Client: The target is an XRE family transcriptional regulator from Bifidobacterium: MTYENPVKDITTERIAELLKQRSITQMQYAEVLNVSQPVVSDKLAGKIVFTSKDIKKTAISLGVTTDYLFGLTDDANVIGKESYL

The starting nanobody, numbered sequentially, is: QVQLQESGGGLVQAGGSLRLSCAASERISSRYVVGWFRQAPGREREFLAQIFVPLGFTYYAESVKDRTTISRDNAKNTVYLEMNNLNADDTGIYFCAAVDVRDDEFTGEFAYWGQGTQVTVSS

Co-folded model of the target and the binder:
């Protein structure tokens, strides 16, 4: 922590970008994660973490790889890569 | 848990269309991602499309996105795959599969698979 405010990481930034690009509301994303909308707001603000289950739900529900969400690749496109089967 | 049954396969003329159905044994409208896959003879099974059933968010394989539509009918507890402009390369066994995103043991992998339905495209 470089100062007292929560620090967003690459995972949070990529999730926020996905929601914006696809016009998904925080209320809709709360449905994806099976949490309340205020919990989504806190996660996106960096006040609480995205759990490993949150990341898996995001990946499969929105069609991106966990590697993309973790910042291990810049390619959001899962098609043409090894599928999760 | 959930059981899936594909239907709508068969012989289709090249240039034609198919509409496959995936009927689920339990309500899928609150918790499932359903996907469609196919396997051509001698090839690996390939992803075609998926839908997050609760909200209808769709995602398509790039190779088929221009001619493919996945949709849902929550009242019938069914997910559909439509594909247009078929050719011989579309011949294969088509499977639907599901993953329960609310399961406490959720792994992120498709866990439930139908038996498959054969689609054969003729000229």
């Amino acid at each position: 922590m470089t100062y007292e405010n929560p620090v967003k990481d690459i995972t949070t930034e990529r999730i926020a970008e996905l929601l914006k690009q696809r016009s998904i509301t925080q209320m809709q994303y709360a449905e994806v994660l099976n949490v309340s909308q205020p919990v989504v707001s806190d996660k996106l603000a960096g006040k609480i973490v995205f759990t490993s289950k949150d990341i898996k739900k995001t990946a499969i529900s929105l069609g991106v790889t966990t590697d993309y969400l973790f910042g291990l690749t810049d390619d959001a496109n899962v098609i043409g890569k090894e599928s999760y089967l | 848990q959930v059981q899936l049954q594909e239907s709508g396969g068969g012989l289709v003329q090249a240039g034609g269309s198919l509409r496959l159905s995936c009927a689920a044994s339990e309500r899928i409208s609150s918790r499932y991602v359903v996907g469609w896959f196919r396997q051509a003879p001698g090839r690996e099974r390939e992803f075609l499309a998926q839908i997050f059933v609760p909200l209808g968010f769709t995602y398509y394989a790039e190779s088929v996105k221009d001619r493919t539509t996945i949709s849902r009918d929550n009242a019938k507890n069914t997910v559909y795959l439509e594909m247009n402009n078929l050719n011989a390369d579309d011949t294969g066994i088509y499977f639907c599969a599901a993953v329960d995103v609310r399961d406490d043991e959720f792994t992120g992998e498709f866990a439930y698979w139908g038996q498959g339905t054969q689609v054969t495209v003729s000229s």

Consultant: All structures and binding effects here are computational predictions, not experimental measurements.

Client: The binder's F52, in CDR2, packs on target V32 and S61, and its D104 backbone, in CDR3, hydrogen-bonds to target K53. Does F52K+D104Y help, hurt or do neither?

Consultant: It is predicted to hurt badly, and no reliable pose emerges. Lysine probably suits the greasy V32 poorly, though either mutation could be responsible.

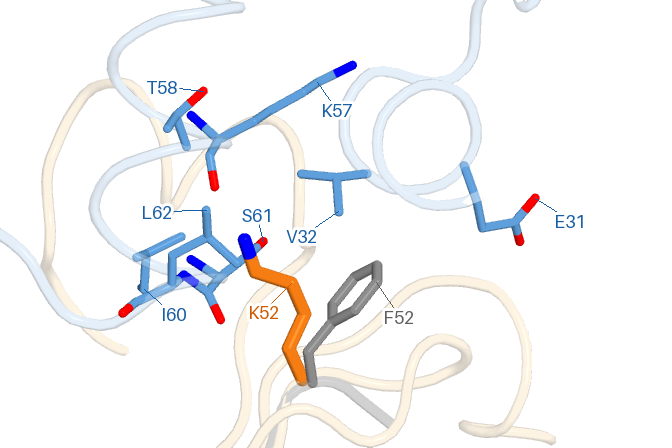
F52K, overlaid on the parent's pose near target V32 and S61, with the old side chain gray, the new one orange and the target blue. Here and below, any dashes link polar atoms that lie close in one sampled model; the discussion ignores those that don't recur across predictions.

Client: V33, in CDR1, and F110, in CDR3, touch target I60. R102, also in CDR3, salt-bridges target E31 and touches N34. What is expected of V33K+R102N+F110L?

Consultant: Binding is likely much impaired, with no dependable complex. A charge against hydrophobic I60 is one plausible cause.

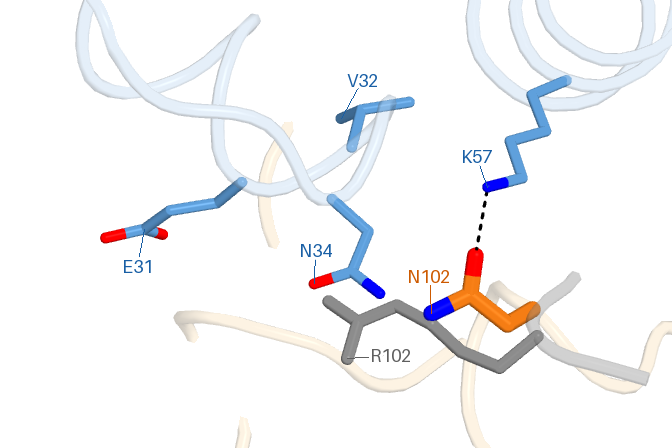
R102N with target E31 and N34.

Client: F57, in CDR2, rests on target I24 and L62, while G108, in CDR3, grazes target I60 and Y84. Does F57M+D104G+G108S bind more or less avidly?

Consultant: Far less avidly, the prediction suggests. The pose is uncertain, so I can only suspect the lost ring or altered CDR3 flexibility.

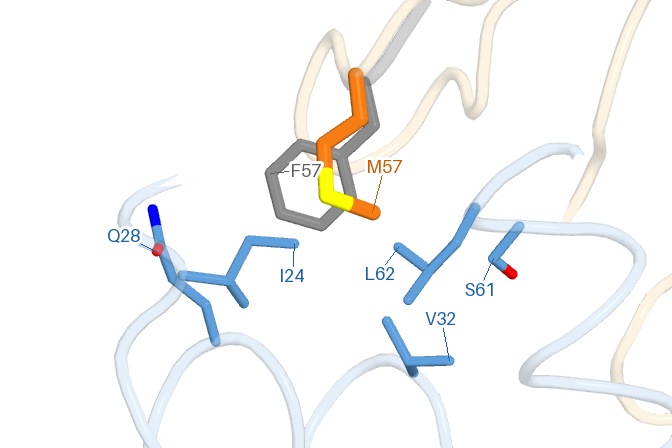
F57M with target I24 and L62.

Client: In CDR2, L55 packs on target Q28 and E31. Y59 touches target G63 and V78, hydrogen-bonding to the V78 backbone. How does L55R+Y59W fare?

Consultant: Far worse, as modelled. R55 gains a salt bridge to target E31, but W59 keeps only G63. An exposed charge pair may be poor compensation for losing V78.

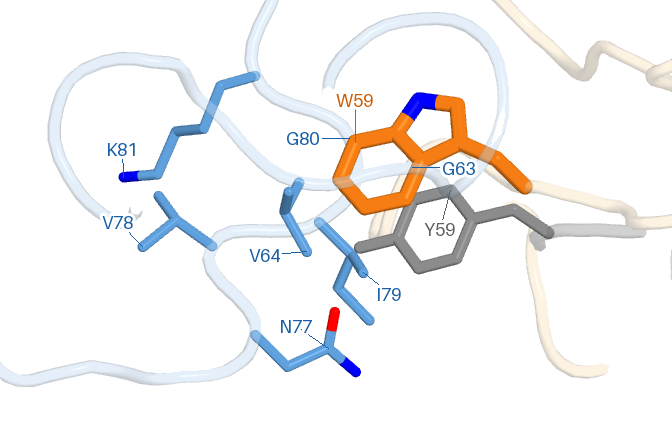
Y59W with target G63 and V78.

Client: Returning to F57 on target I24 and L62, R102 on E31, and G108 near I60, would binding suffer with F57Y+R102G+G108K?

Consultant: Yes, predicted binding suffers severely. Without a trustworthy pose, the three effects cannot be separated.

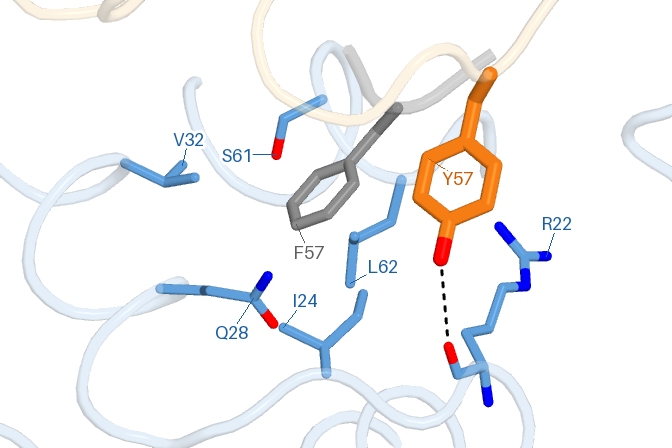
F57Y with target I24, V32 and L62.

Client: Again replacing L55, by target Q28 and E31, and Y59, by V78, is binding diminished in L55M+Y59W?

Consultant: Yes, in the prediction, though less than with L55R+Y59W, so methionine seems preferable to arginine here. M55 keeps leucine's contacts. W59 touches target R22, G63 and V78, but hydrogen-bonds to the backbone of G63 instead of V78. The shared tryptophan may fit awkwardly.

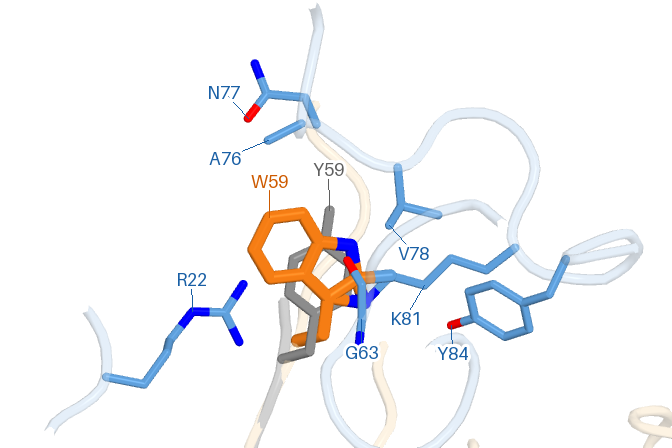
Y59W with target R22, G63 and V78.

Client: Those two positions flank F57, on target I24 and L62. How do you rate L55A+F57W+Y59F?

Consultant: Predicted neutral, so the parent stays. A55 loses contact, and F59 gives up the hydrogen bond and packs on target R22, S61, L62 and G63. W57 adds target Q28 and V32, perhaps offsetting the losses.

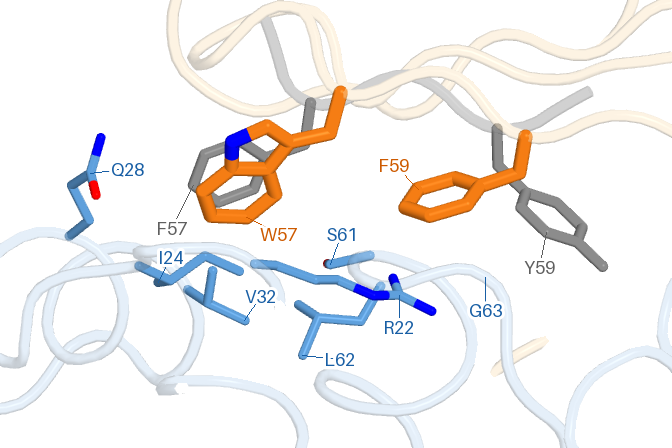
F57W+Y59F with target R22, I24, V32 and L62.

Client: With L55 on target Q28 and E31, and F57 on I24 and L62, what is expected of L55F+F57W?

Consultant: Binding is likely improved, and this becomes the parent. F55 keeps leucine's partners, W57 spans target I24, Q28, V32 and L62, and the binder's Y59 now hydrogen-bonds to target R22 and the L62 backbone. The larger rings probably cover this mostly nonpolar patch more fully.

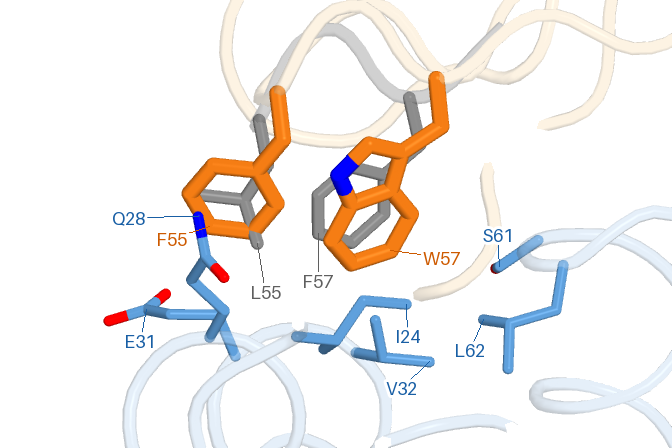
L55F+F57W with target I24, Q28, E31, V32 and L62.

Client: Y59 has those bonds, and F52 lies on target V32 and S61. Does F52N+Y59V bind more or less avidly?

Consultant: Less avidly, by prediction. N52 loses contact, V59 retains only target G63, and the binder's V33 leaves target I60. Asparagine seems too short, and valine's side chain cannot hydrogen-bond.

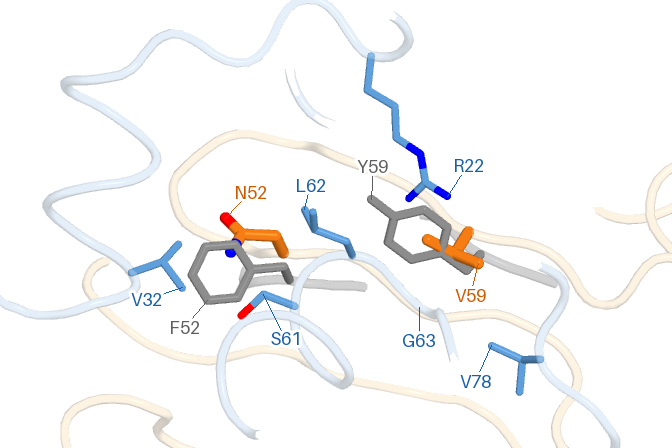
F52N+Y59V with target R22, V32, S61 and G63.

Client: Take the same pair, plus CDR3's V99, which touches target I60. How does F52Y+Y59N+V99I fare?

Consultant: It fares better in the model and is carried forward. Y52 keeps the ring's packing and adds a hydrogen bond to target E31. N59 preserves the bond to the target's L62 backbone, and I99 stays on I60, though the binder's F110 leaves it. Keeping both packing and polar contacts may explain the gain, but no mutation is isolated.

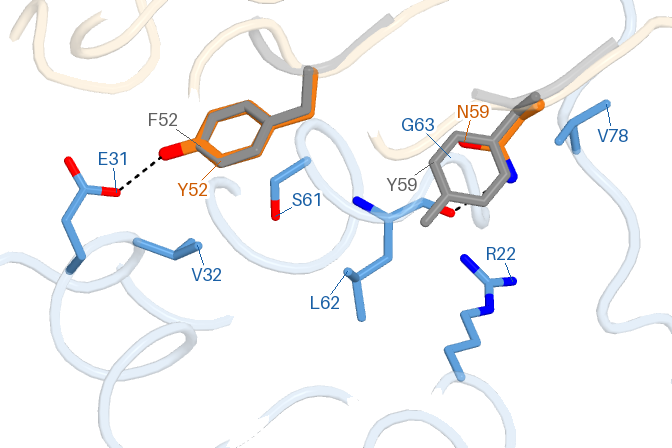
F52Y+Y59N with target E31, V32, S61 and L62.

Client: F55 packs on target Q28 and E31, I99 packs on I60, and G108 brushes I60. Would binding suffer with F55I+I99Q+G108A?

Consultant: Yes, it is expected to. I55 loses target E31, and the binder's N59 loses target G63. Q99 still reaches I60, but its polar amide probably suits that hydrocarbon less. A108 remains marginal.

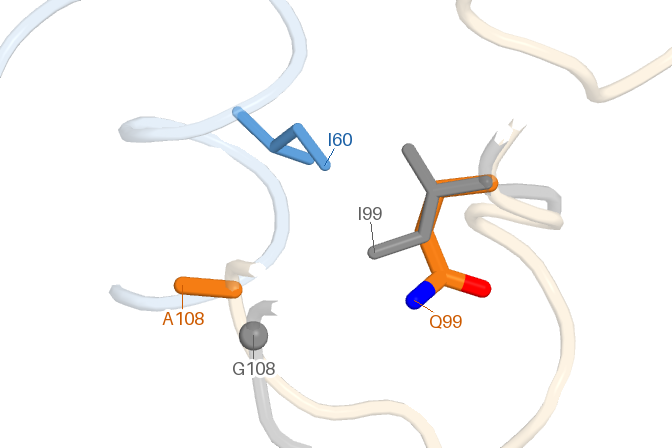
I99Q+G108A with target I60.

Client: V33 sits on target I60, and Y52 engages E31, V32 and S61. Is binding diminished in V33D+Y52N?

Consultant: Yes, greatly, by prediction, and no credible pose remains. Charging position 33 and removing the ring at 52 both echo earlier setbacks, plausibly by spoiling nonpolar packing.

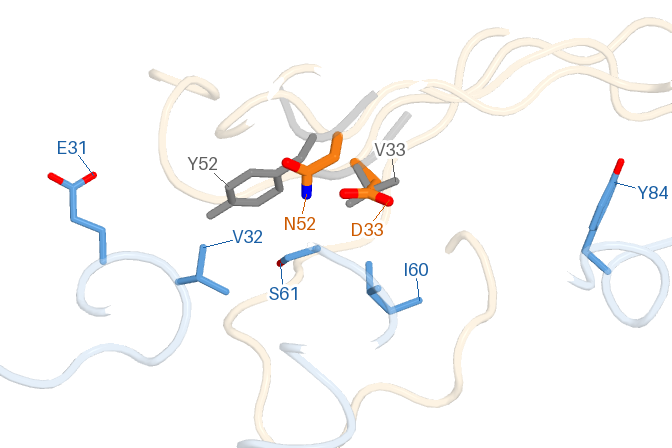
V33D+Y52N with target E31, V32, I60 and S61.

Client: R102 engages target E31 and N34, while CDR3's F106 covers target K56, K57 and I60. How do you rate R102S+F106V?

Consultant: Neutral in the prediction, so it is not kept. S102 loses contact and V106 holds only K56. New backbone hydrogen bonds, from binder G108 to target S83 and binder F110 to target E82, may compensate.

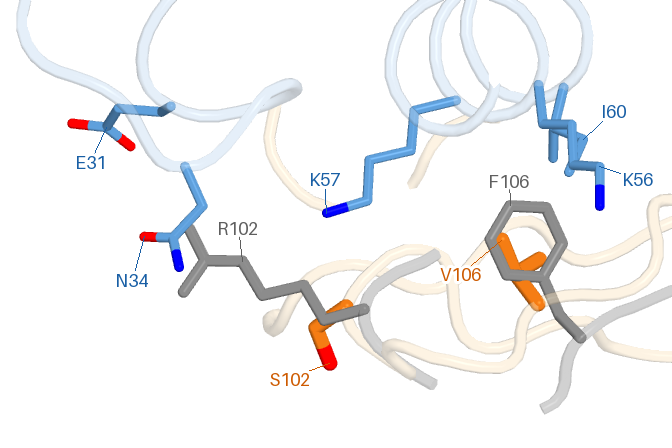
R102S+F106V with target E31, N34, K56 and I60.

Client: W57 spans the patch around target I24, CDR3's V101 touches target K57, and F110 has no regular partner. What is expected of W57D+V101R+F110L?

Consultant: Binding is likely much impaired, and the placement is unresolved. Aspartate would face a greasy surface, and arginine could repel target K57.

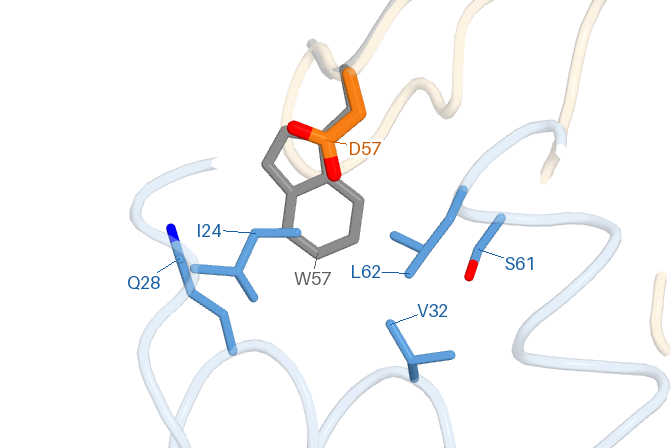
W57D, overlaid on the parent's pose near target I24, V32 and L62.

Client: Beside W57 on that patch, N59 bonds to the target's L62 backbone, while G108 skims I60. Does W57L+N59A+G108V bind more or less avidly?

Consultant: Much less avidly, as computed. L57 keeps only target I24, A59 loses the bond, and the binder's R102 loses its salt bridge. V108 gains target K56, I60, Y84 and L85, apparently too little to offset the rest.

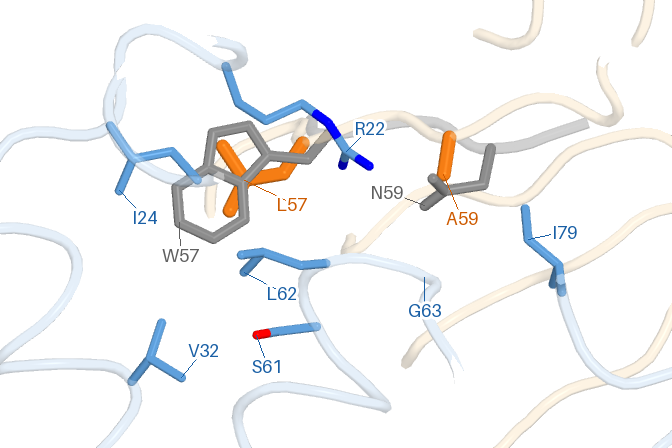
W57L+N59A with target I24, V32, L62 and G63.

Client: CDR2's Q50 hydrogen-bonds to the target's I60 backbone, F55 lies on Q28 and E31, and F110 is unengaged. How does Q50M+F55V+F110E fare?

Consultant: Far worse in the model, and the pose shifts. M50 packs on target S61, L62 and G63 but loses the bond, V55 keeps only Q28, and E110 finds no partner. Glutamine's amide may help hold the binder in register.

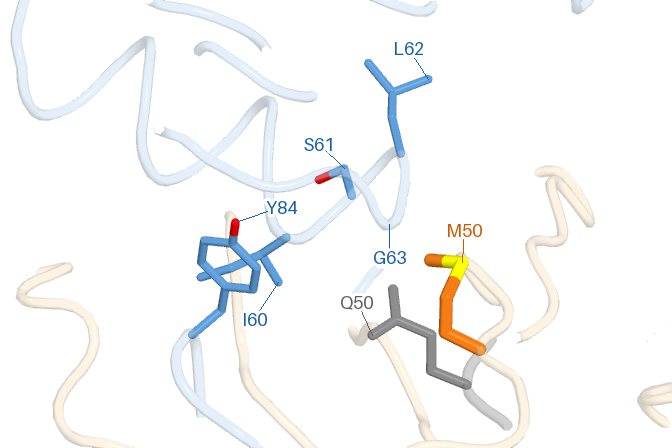
Q50M with target I60, S61, L62 and G63.

Client: CDR2's P54 grazes target E31, which F55 and R102 also contact. Would binding suffer with P54S+F55P+R102Y?

Consultant: Yes, heavily, according to the prediction. S54 and P55 make no lasting contact. Y102 keeps target N34 and a bond to the E31 backbone but loses the salt bridge. Since R102S+F106V tolerates that loss, I suspect that moving the proline distorts CDR2.

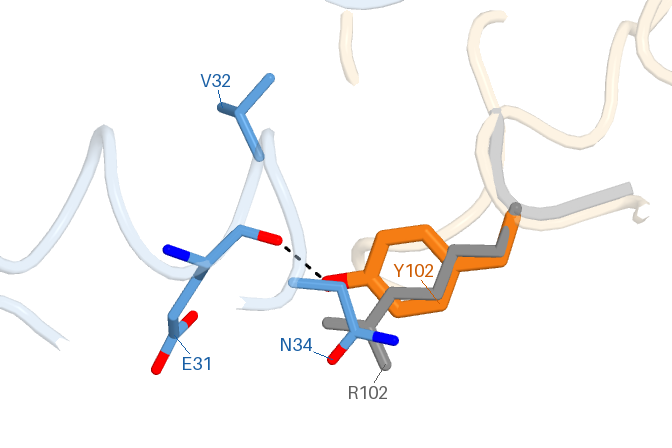
R102Y with target E31 and N34.

Client: Neither F110 nor its CDR3 neighbor A111 consistently touches the target. Is binding diminished in F110M+A111Q?

Consultant: No, predicted binding is enhanced, and this becomes the parent. M110 only brushes target E82 and Y84, Q111 has no steady partner, and the binder's V101 gains target I60. These small changes do not clearly explain the improvement.

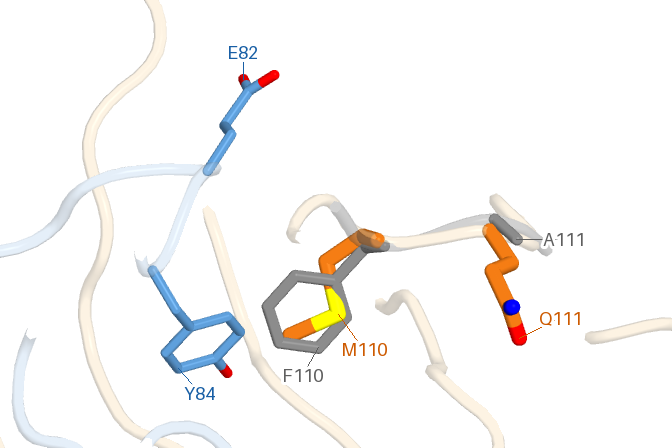
F110M+A111Q with target E82 and Y84.

Client: Which design is best overall?

Consultant: The one carrying F52Y+L55F+F57W+Y59N+V99I+F110M+A111Q, predicted to bind far better than the start, with a confidently modelled interface: QVQLQESGGGLVQAGGSLRLSCAASERISSRYVVGWFRQAPGREREFLAQIYVPFGWTNYAESVKDRTTISRDNAKNTVYLEMNNLNADDTGIYFCAAIDVRDDEFTGEMQYWGQGTQVTVSS

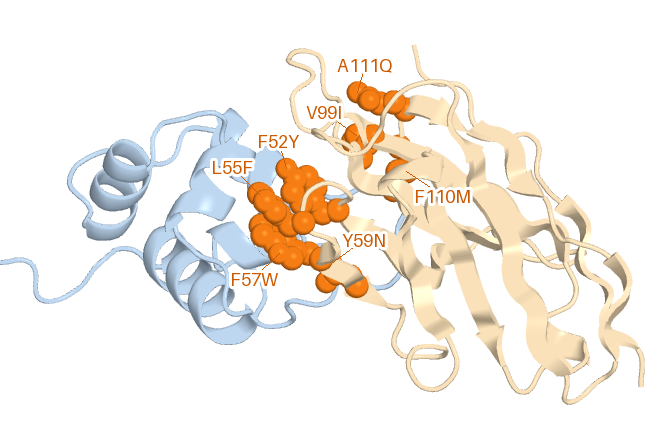
The final complex, with the target pale blue, the binder pale orange and mutated side chains as orange spheres.

Client: What does this target want from a binder?

Consultant: The predictions favor aromatic CDR2 side chains over target I24, Q28, E31, V32, S61 and L62: tyrosine at 52, phenylalanine at 55 and tryptophan at 57. They favor hydrogen bonds from binder Q50 and N59 to the target's I60 and L62 backbones, and nonpolar V33, I99, V101 and F106 around target I60. The final model also holds the target's tail, with framework F37, R45 and W113 at E82 and the G108 backbone bonding to S83 and Y84. Binder R102 and F106 look more negotiable.

Since mutations always come in groups, these preferences are inferences. The predictions argue against charges at binder positions 33, 52 and 57, shrinking the rings at 52, 55 and 57, tryptophan at 59, and moving the CDR2 proline.